Biochemist: How does a binder grip a surface where greasy side chains, charged lysines and polar backbone groups lie side by side? That is the problem on this ribosomal protein of the L7Ae/L30e/S12e/Gadd45 family, from Thermohalobacteraceae.

The target sequence is: MKRIYSMLGLGRKAGFIETGGTACELSIKKKKCNLLIIAINASQNTKDKFMSLCKRYKIKYILFGDKELLGKSTGKESISIIAITDKQFTESLIKKLST

The starting nanobody is: EVQLQASGGGLVQAGGSLRLSCAASGRTSSNNADAWFRQAPGKEREFVTAIRPIDGTTSYTDSVKGRFTISRDNAKNTVYLEMNSLKPEDTAVYYCATGVVINGRISTSESDYVYWGQGTQVTVSS

This is the structural model for those sequences.
């Protein structure tokens, strides 16, 4: 649990993630996103929008975490959406999430 | 780390029944799917069935529908596979596996499952 948030903070410093709705939407449309993380407590409108985008552009998504913790781990107050843009980092995250 | 221990295999006559168990330890996430795969001699490992723990949704490969039942005991952190009306074609090593639910769906691809048990042999004689 805390390990995933720490990994996300490292991923941001390494340039492997995008945060925020506009950057994530662009990342999906340009197919630079390898995995989208949607906060469990994101609004239903946000969930619907990004799940539809991921389906249309064939991007994988998961529901994980909450807005406050995702924001804190990546240097923001609150984040509903995180795009992971590095393939190897995505594989490491999925492995840790499977624990 | 998640550790999975499959057990309950054995030799049974066609038409018989077996119950496999997969005990998990070290699990820390509720965002998992638990699956059974099998590998017959000389064949690739194939999806058999899976359960999504959050709502109990199940998926079965066509050849086992109506004969096999997957279930989960959340208190014991154990997944079961009840196999009835067994056929020689069911002879295989059965593996349990777990992975994160992606796109809200149960995956039938073994590459989407991260942790694997050692497997248990099921042999069905004619």

Structural biologist: The structures and outcomes I describe are computed predictions, plausible but unverified by measurement. Numbering runs sequentially along each chain, without an antibody scheme. Every edit is to the binder and is made on the best design so far.

Biochemist: What do A33T + V100L do, in CDR1 and CDR3?

Structural biologist: The starting nanobody cannot be placed reliably on the target, so its residues, Ala33 and Val100 included, have no assignable partners. The pair is predicted to be harmless, but brings no gain and is dropped. Slightly larger side chains leave the placement uncertain.

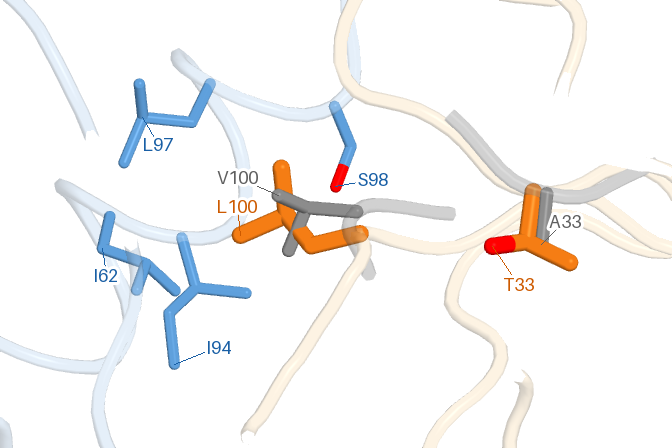
V100L + A33T near target Ile62, Ile94, Leu97 and Ser98, with old side chains gray, new ones orange and target residues blue. Throughout, dashed lines are the polar contacts of just the one model drawn; some don't hold up in repeat predictions, and the text doesn't count them.

Biochemist: And T28S, removing a methyl group in CDR1?

Structural biologist: It ranks about the same. Ser28 hydrogen-bonds to target Thr99, including backbone to backbone, but this yields no clear advantage, so we keep the starting design.

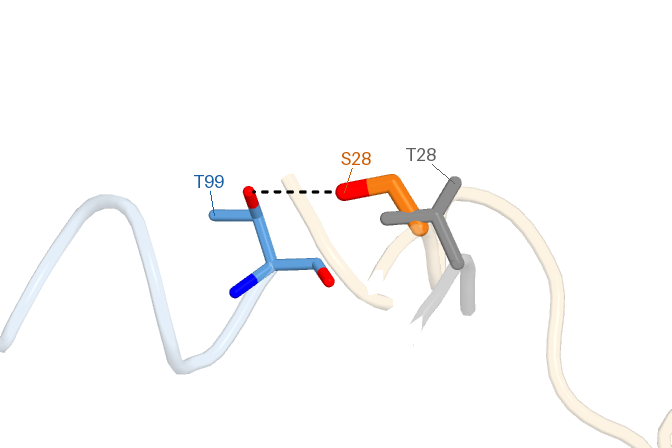
T28S beside target Thr99.

Biochemist: What about N32R + G99I + N103H?

Structural biologist: This combination of CDR1 and CDR3 edits ranks lower. It adds charge and bulk without settling the nanobody anywhere, so contacts cannot explain the decline.

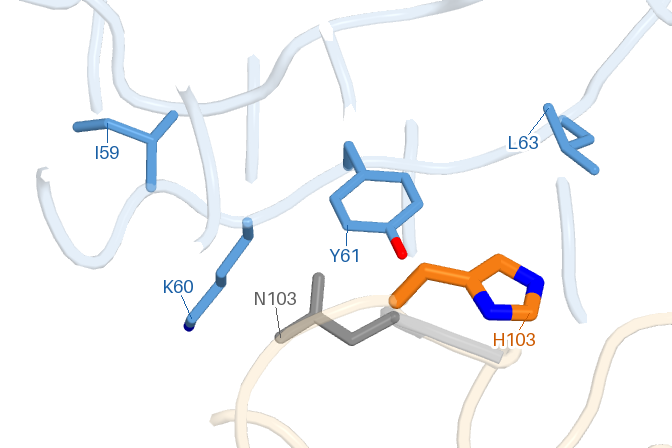
N103H with target Ile59, Lys60, Tyr61 and Leu63.

Biochemist: Suppose N103Y is made alone.

Structural biologist: Trading that CDR3 amide for an aromatic ring is disfavored by the calculation. Tyr103 has no dependable contacts, but the isolated edit suggests that asparagine's size or hydrogen bonding matters.

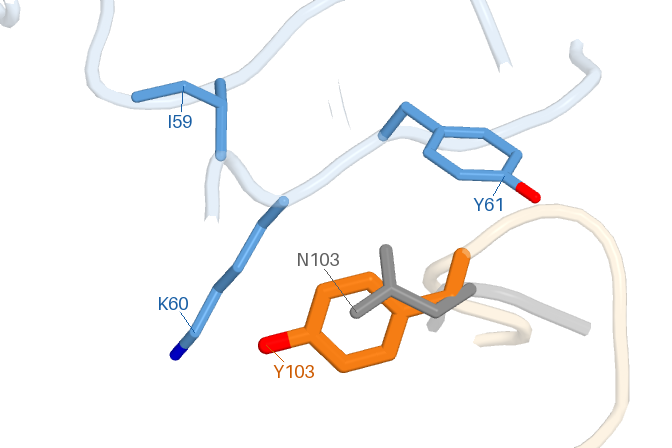
N103Y near target Ile59, Lys60 and Tyr61.

Biochemist: How does CDR3 respond to N103P + G104R?

Structural biologist: The design underperforms in silico, and its position remains unresolved. Introducing proline and removing glycine both restrict the backbone, which may exclude a useful loop shape.

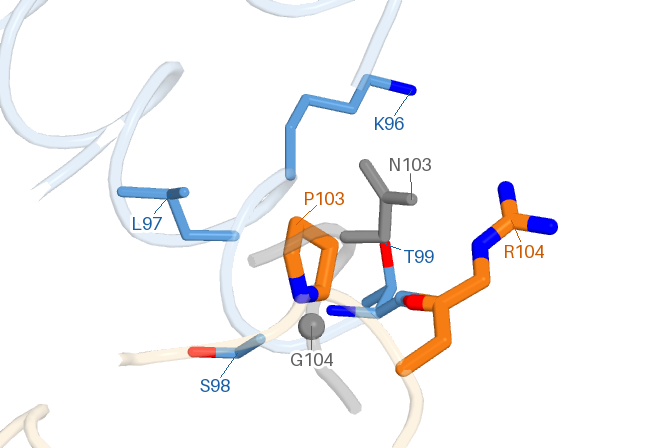
N103P + G104R near target Lys96, Leu97, Ser98 and Thr99, with the old binder overlaid on the new pose.

Biochemist: And N103Y + Y115F, which also removes a hydroxyl at the end of CDR3?

Structural biologist: Together they are predicted to be harmful. Neither ring can be placed with confidence. Since N103Y ranks lower alone too, this says little about Phe115.

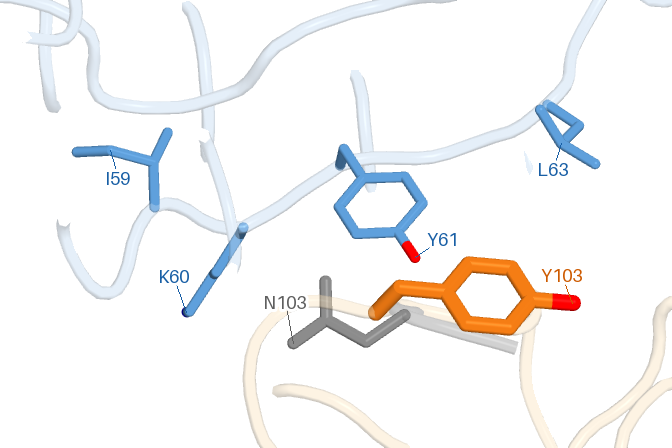
N103Y alongside target Ile59, Lys60, Tyr61 and Leu63.

Biochemist: What happens with I102V + N103R + V114K?

Structural biologist: This more positive CDR3 ranks below the start, which remains the best design so far. Repulsion from target lysines is conceivable, but there is no trustworthy arrangement to support that.

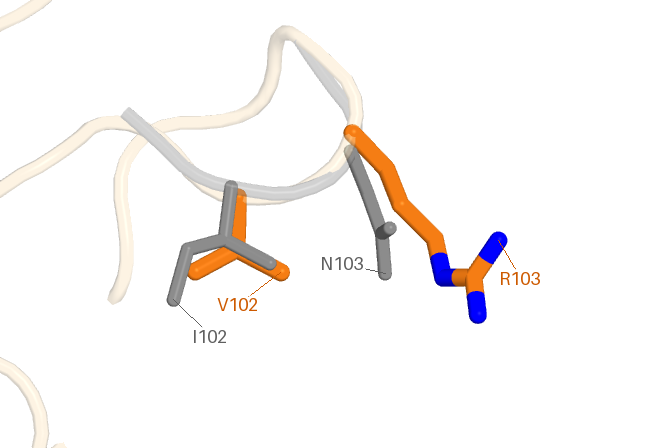
N103R + I102V, with the old binder overlaid on the new pose and no target residue near enough to draw.

Biochemist: What does I102Y do by itself?

Structural biologist: With that CDR3 isoleucine replaced, the design ranks far higher and becomes the best design so far. Tyr102 rests against target Leu35, Lys60, Ile62 and Ile94. Its broad ring probably gives this previously unsettled loop a hydrophobic anchor.

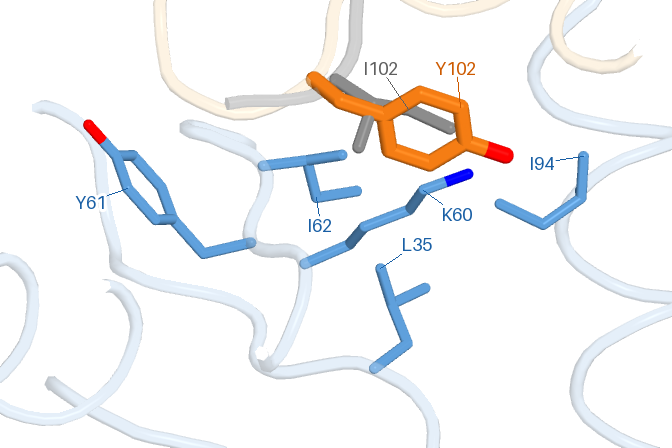
I102Y among target Leu35, Lys60, Tyr61, Ile62 and Ile94.

Biochemist: From there, what about D34N + Y102I + V114A?

Structural biologist: Asp34 in CDR1 has no steady partner, Tyr102 covers that patch, and Val114 leans on target Lys95 and Ser98. The modelled interaction gets much weaker. Ile102 keeps only target Lys60, Ala114 only target Ser98, and Asn34 stays unengaged. Binder Asn31 gains a hydrogen bond to the backbone of target Leu63, but CDR1 loses contacts with target Thr99. Shrinking both packing residues together plausibly removes too much buried surface.

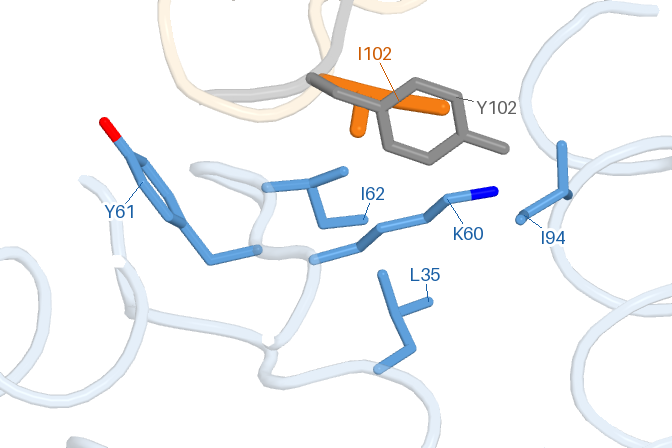
Y102I with target Leu35, Lys60, Tyr61, Ile62 and Ile94.

Biochemist: And S29Y + D112W + V114D?

Structural biologist: Ser29 in CDR1 shares a backbone hydrogen bond with target Thr99, Asp112 in CDR3 forms a salt bridge with target Lys60, and Val114 touches target Lys95 and Ser98. The calculation strongly disfavors the replacements, and the nanobody loses its defined placement. Removing the charge pair, crowding CDR1 or putting a carboxylate at a packing position could each contribute.

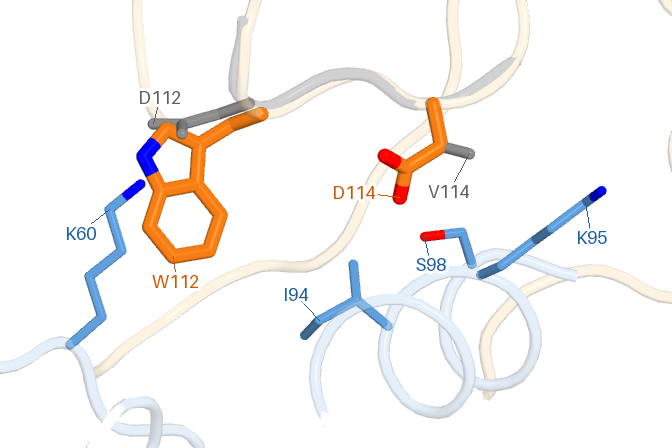
D112W + V114D overlaid on the earlier pose, near target Lys60, Ile94, Lys95 and Ser98.

Biochemist: How does V100Y + G104E + Y115F fare?

Structural biologist: Val100 sits against target Ile94, Leu97 and Ser98, while Gly104 grazes target Tyr61. Tyr115 touches target Ser98 and Thr99 and hydrogen-bonds to the target's Lys95 backbone. The new design outperforms its parent in silico and is carried forward.

Tyr100 now packs against target Ile62, Leu97 and Ser98, with a backbone hydrogen bond to that serine. Glu104 reaches target Leu63, and Phe115 lies against target Lys95, Ser98 and Thr99. Binder Ser29 shifts its backbone bond from target Thr99 to Ser98. Fuller coverage of the target strand may explain the gain, though no edit is isolated.

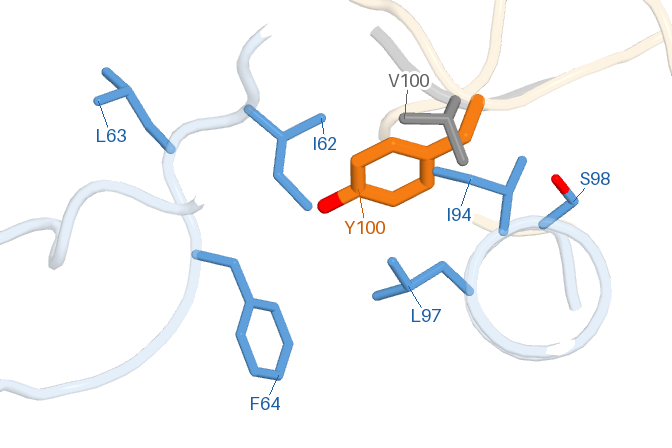
V100Y among target Ile62, Leu63, Phe64, Ile94, Leu97 and Ser98.

Biochemist: What about N103L, similar in size but nonpolar?

Structural biologist: Asn103 packs against target Tyr61 and hydrogen-bonds to its backbone through both main chain and side chain. The edit is predicted to be very harmful, leaving no reliable docking arrangement. Leucine lacks the amide, which probably helps fasten CDR3 to the strand's edge. That would fit the earlier replacements here too.

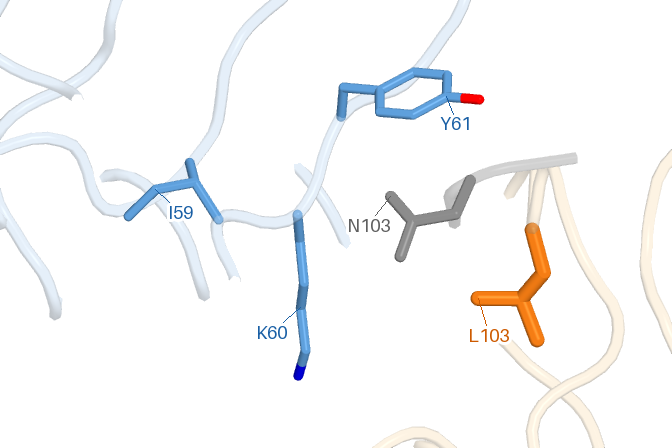
N103L overlaid on the earlier pose, beside target Ile59, Lys60 and Tyr61.

Biochemist: And R27L + Y100L?

Structural biologist: Arg27 in CDR1 touches target Thr99, and Tyr100 spans target Ile62, Leu97 and Ser98. This design ranks far lower. Neither leucine holds a steady contact, binder Ser29 loses its backbone bond to target Ser98, and binder Phe115 leaves target Lys95. Leucine may bridge strand and helix less well than tyrosine, although losing Arg27 could also matter.

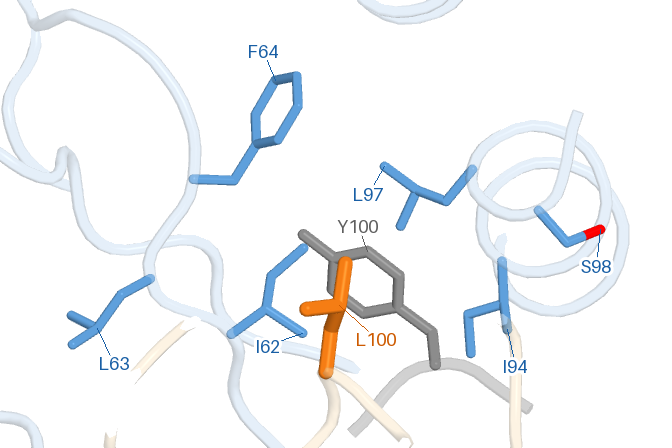
Y100L with target Ile62, Leu63, Phe64, Ile94, Leu97 and Ser98.

Biochemist: What follows from R52I + E104G + T108S?

Structural biologist: Arg52 in CDR2 and Thr108 in CDR3 have no lasting target contact, whereas Glu104 rests on target Leu63. The modelled interaction becomes far weaker. Ile52 and Ser108 remain unengaged, Gly104 merely brushes target Tyr61, and CDR1 loses contacts with target Ser98 while gaining bonds to its neighbours. Glycine may cost packing and loosen the loop, but the other edits could act indirectly.

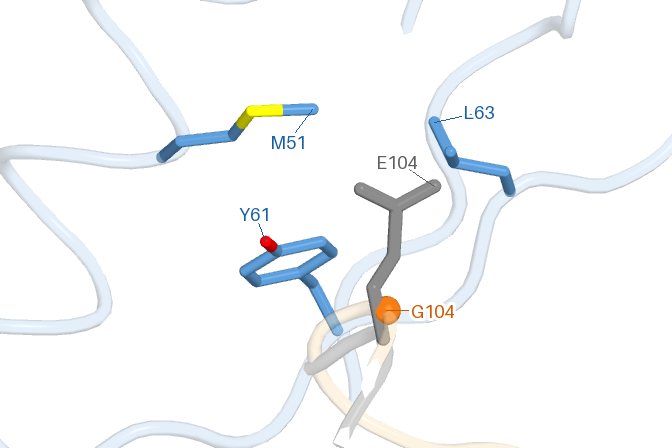
E104G near target Met51, Tyr61 and Leu63.

Biochemist: How about I54K + Y102I?

Structural biologist: Ile54 in CDR2 has no stable partner, and Tyr102 now touches target Leu35, Lys60 and Ile94. The pair is predicted to be helpful, making this the best design so far. Lys54 also lacks a partner, Ile102 retains only target Lys60, and binder Tyr100 gains a hydrogen bond to the backbone of target Leu63. Perhaps Tyr100 now supplies the anchor, making the second ring dispensable. The contacts reveal no role for Lys54.

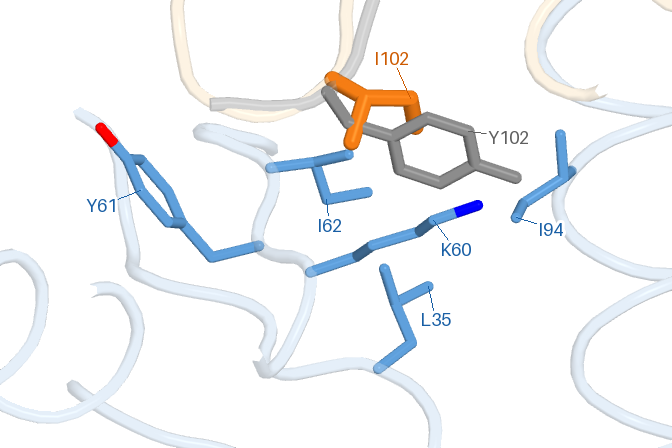
Y102I beside target Leu35, Lys60, Tyr61, Ile62 and Ile94.

Biochemist: What do S29V + F115Y change?

Structural biologist: Ser29 hydrogen-bonds to the backbones of target Leu97 and Thr99 and touches target Ser98, while Phe115 meets target Lys95 and Ser98. The design ranks lower. Val29 keeps the Thr99 bond and packs against target Met1 and Thr99, but has no hydroxyl for target Leu97. Tyr115 bonds to the target's Lys95 backbone and touches its Ser98 and Thr99. These new contacts may not repay the lost serine bond and lysine packing.

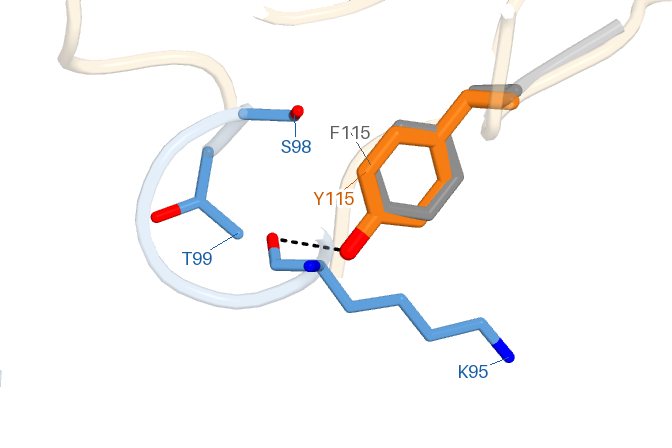
F115Y with target Lys95, Ser98 and Thr99.

Biochemist: And Y100L + I102V + E104G?

Structural biologist: Tyr100 spans strand and helix while bonding to the target's Leu63 backbone, Ile102 touches target Lys60, and Glu104 lies on target Leu63. Trimming all three underperforms by a wide margin in silico. Leu100 still meets target Ile62 and Leu97 and keeps its backbone bond to target Ser98, but loses the Leu63 bond. Val102 touches target Lys60 and Ile62, and Gly104 scarcely reaches target Tyr61. Releasing both holds on target Leu63 is a plausible cause.

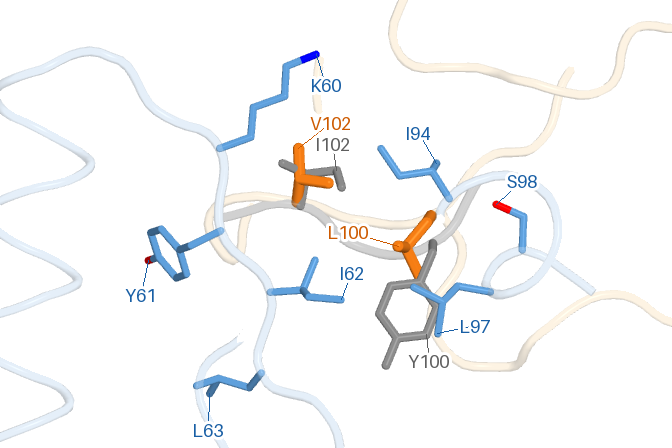
Y100L + I102V near target Lys60, Tyr61, Ile62, Leu63, Ile94, Leu97 and Ser98.

Biochemist: Which design is best overall?

Structural biologist: The one carrying I54K + V100Y + G104E + Y115F, with position 102 back at isoleucine. It ranks far above the start and has a confidently predicted interface.

Its sequence is: EVQLQASGGGLVQAGGSLRLSCAASGRTSSNNADAWFRQAPGKEREFVTAIRPKDGTTSYTDSVKGRFTISRDNAKNTVYLEMNSLKPEDTAVYYCATGYVINERISTSESDYVFWGQGTQVTVSS

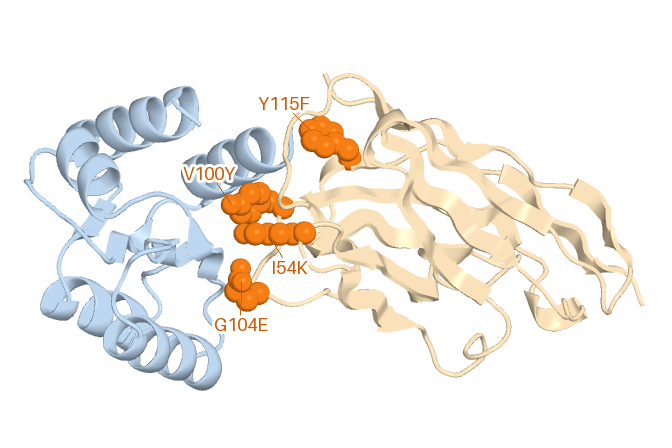
The whole final complex, with the target pale blue, the binder pale orange and side chains that differ from the start as orange spheres.

Biochemist: So what does this target want from a binder?

Structural biologist: The predictions favor a CDR3 that hydrogen-bonds along the target strand while covering the adjacent hydrophobic patch. On the binder, that means Asn103's amide at target Tyr61 and an aromatic anchor, preferably Tyr100 across target Ile62, Leu97 and Ser98. Tyrosine at 102 helps while position 100 is valine, but isoleucine serves in the final design.

Mostly on the evidence of combined edits, they also favor Glu104 reaching target Leu63, acidic Asp112 opposite target Lys60, nonpolar Val114 and Phe115 against target Lys95 and Ser98, and Ser29's small hydroxyl by the backbone of target Leu97. They disfavor replacing binder Asn103, along with combinations that put leucine at 100, return glycine to 104, or remove the salt bridge at 112 and the packing at 114.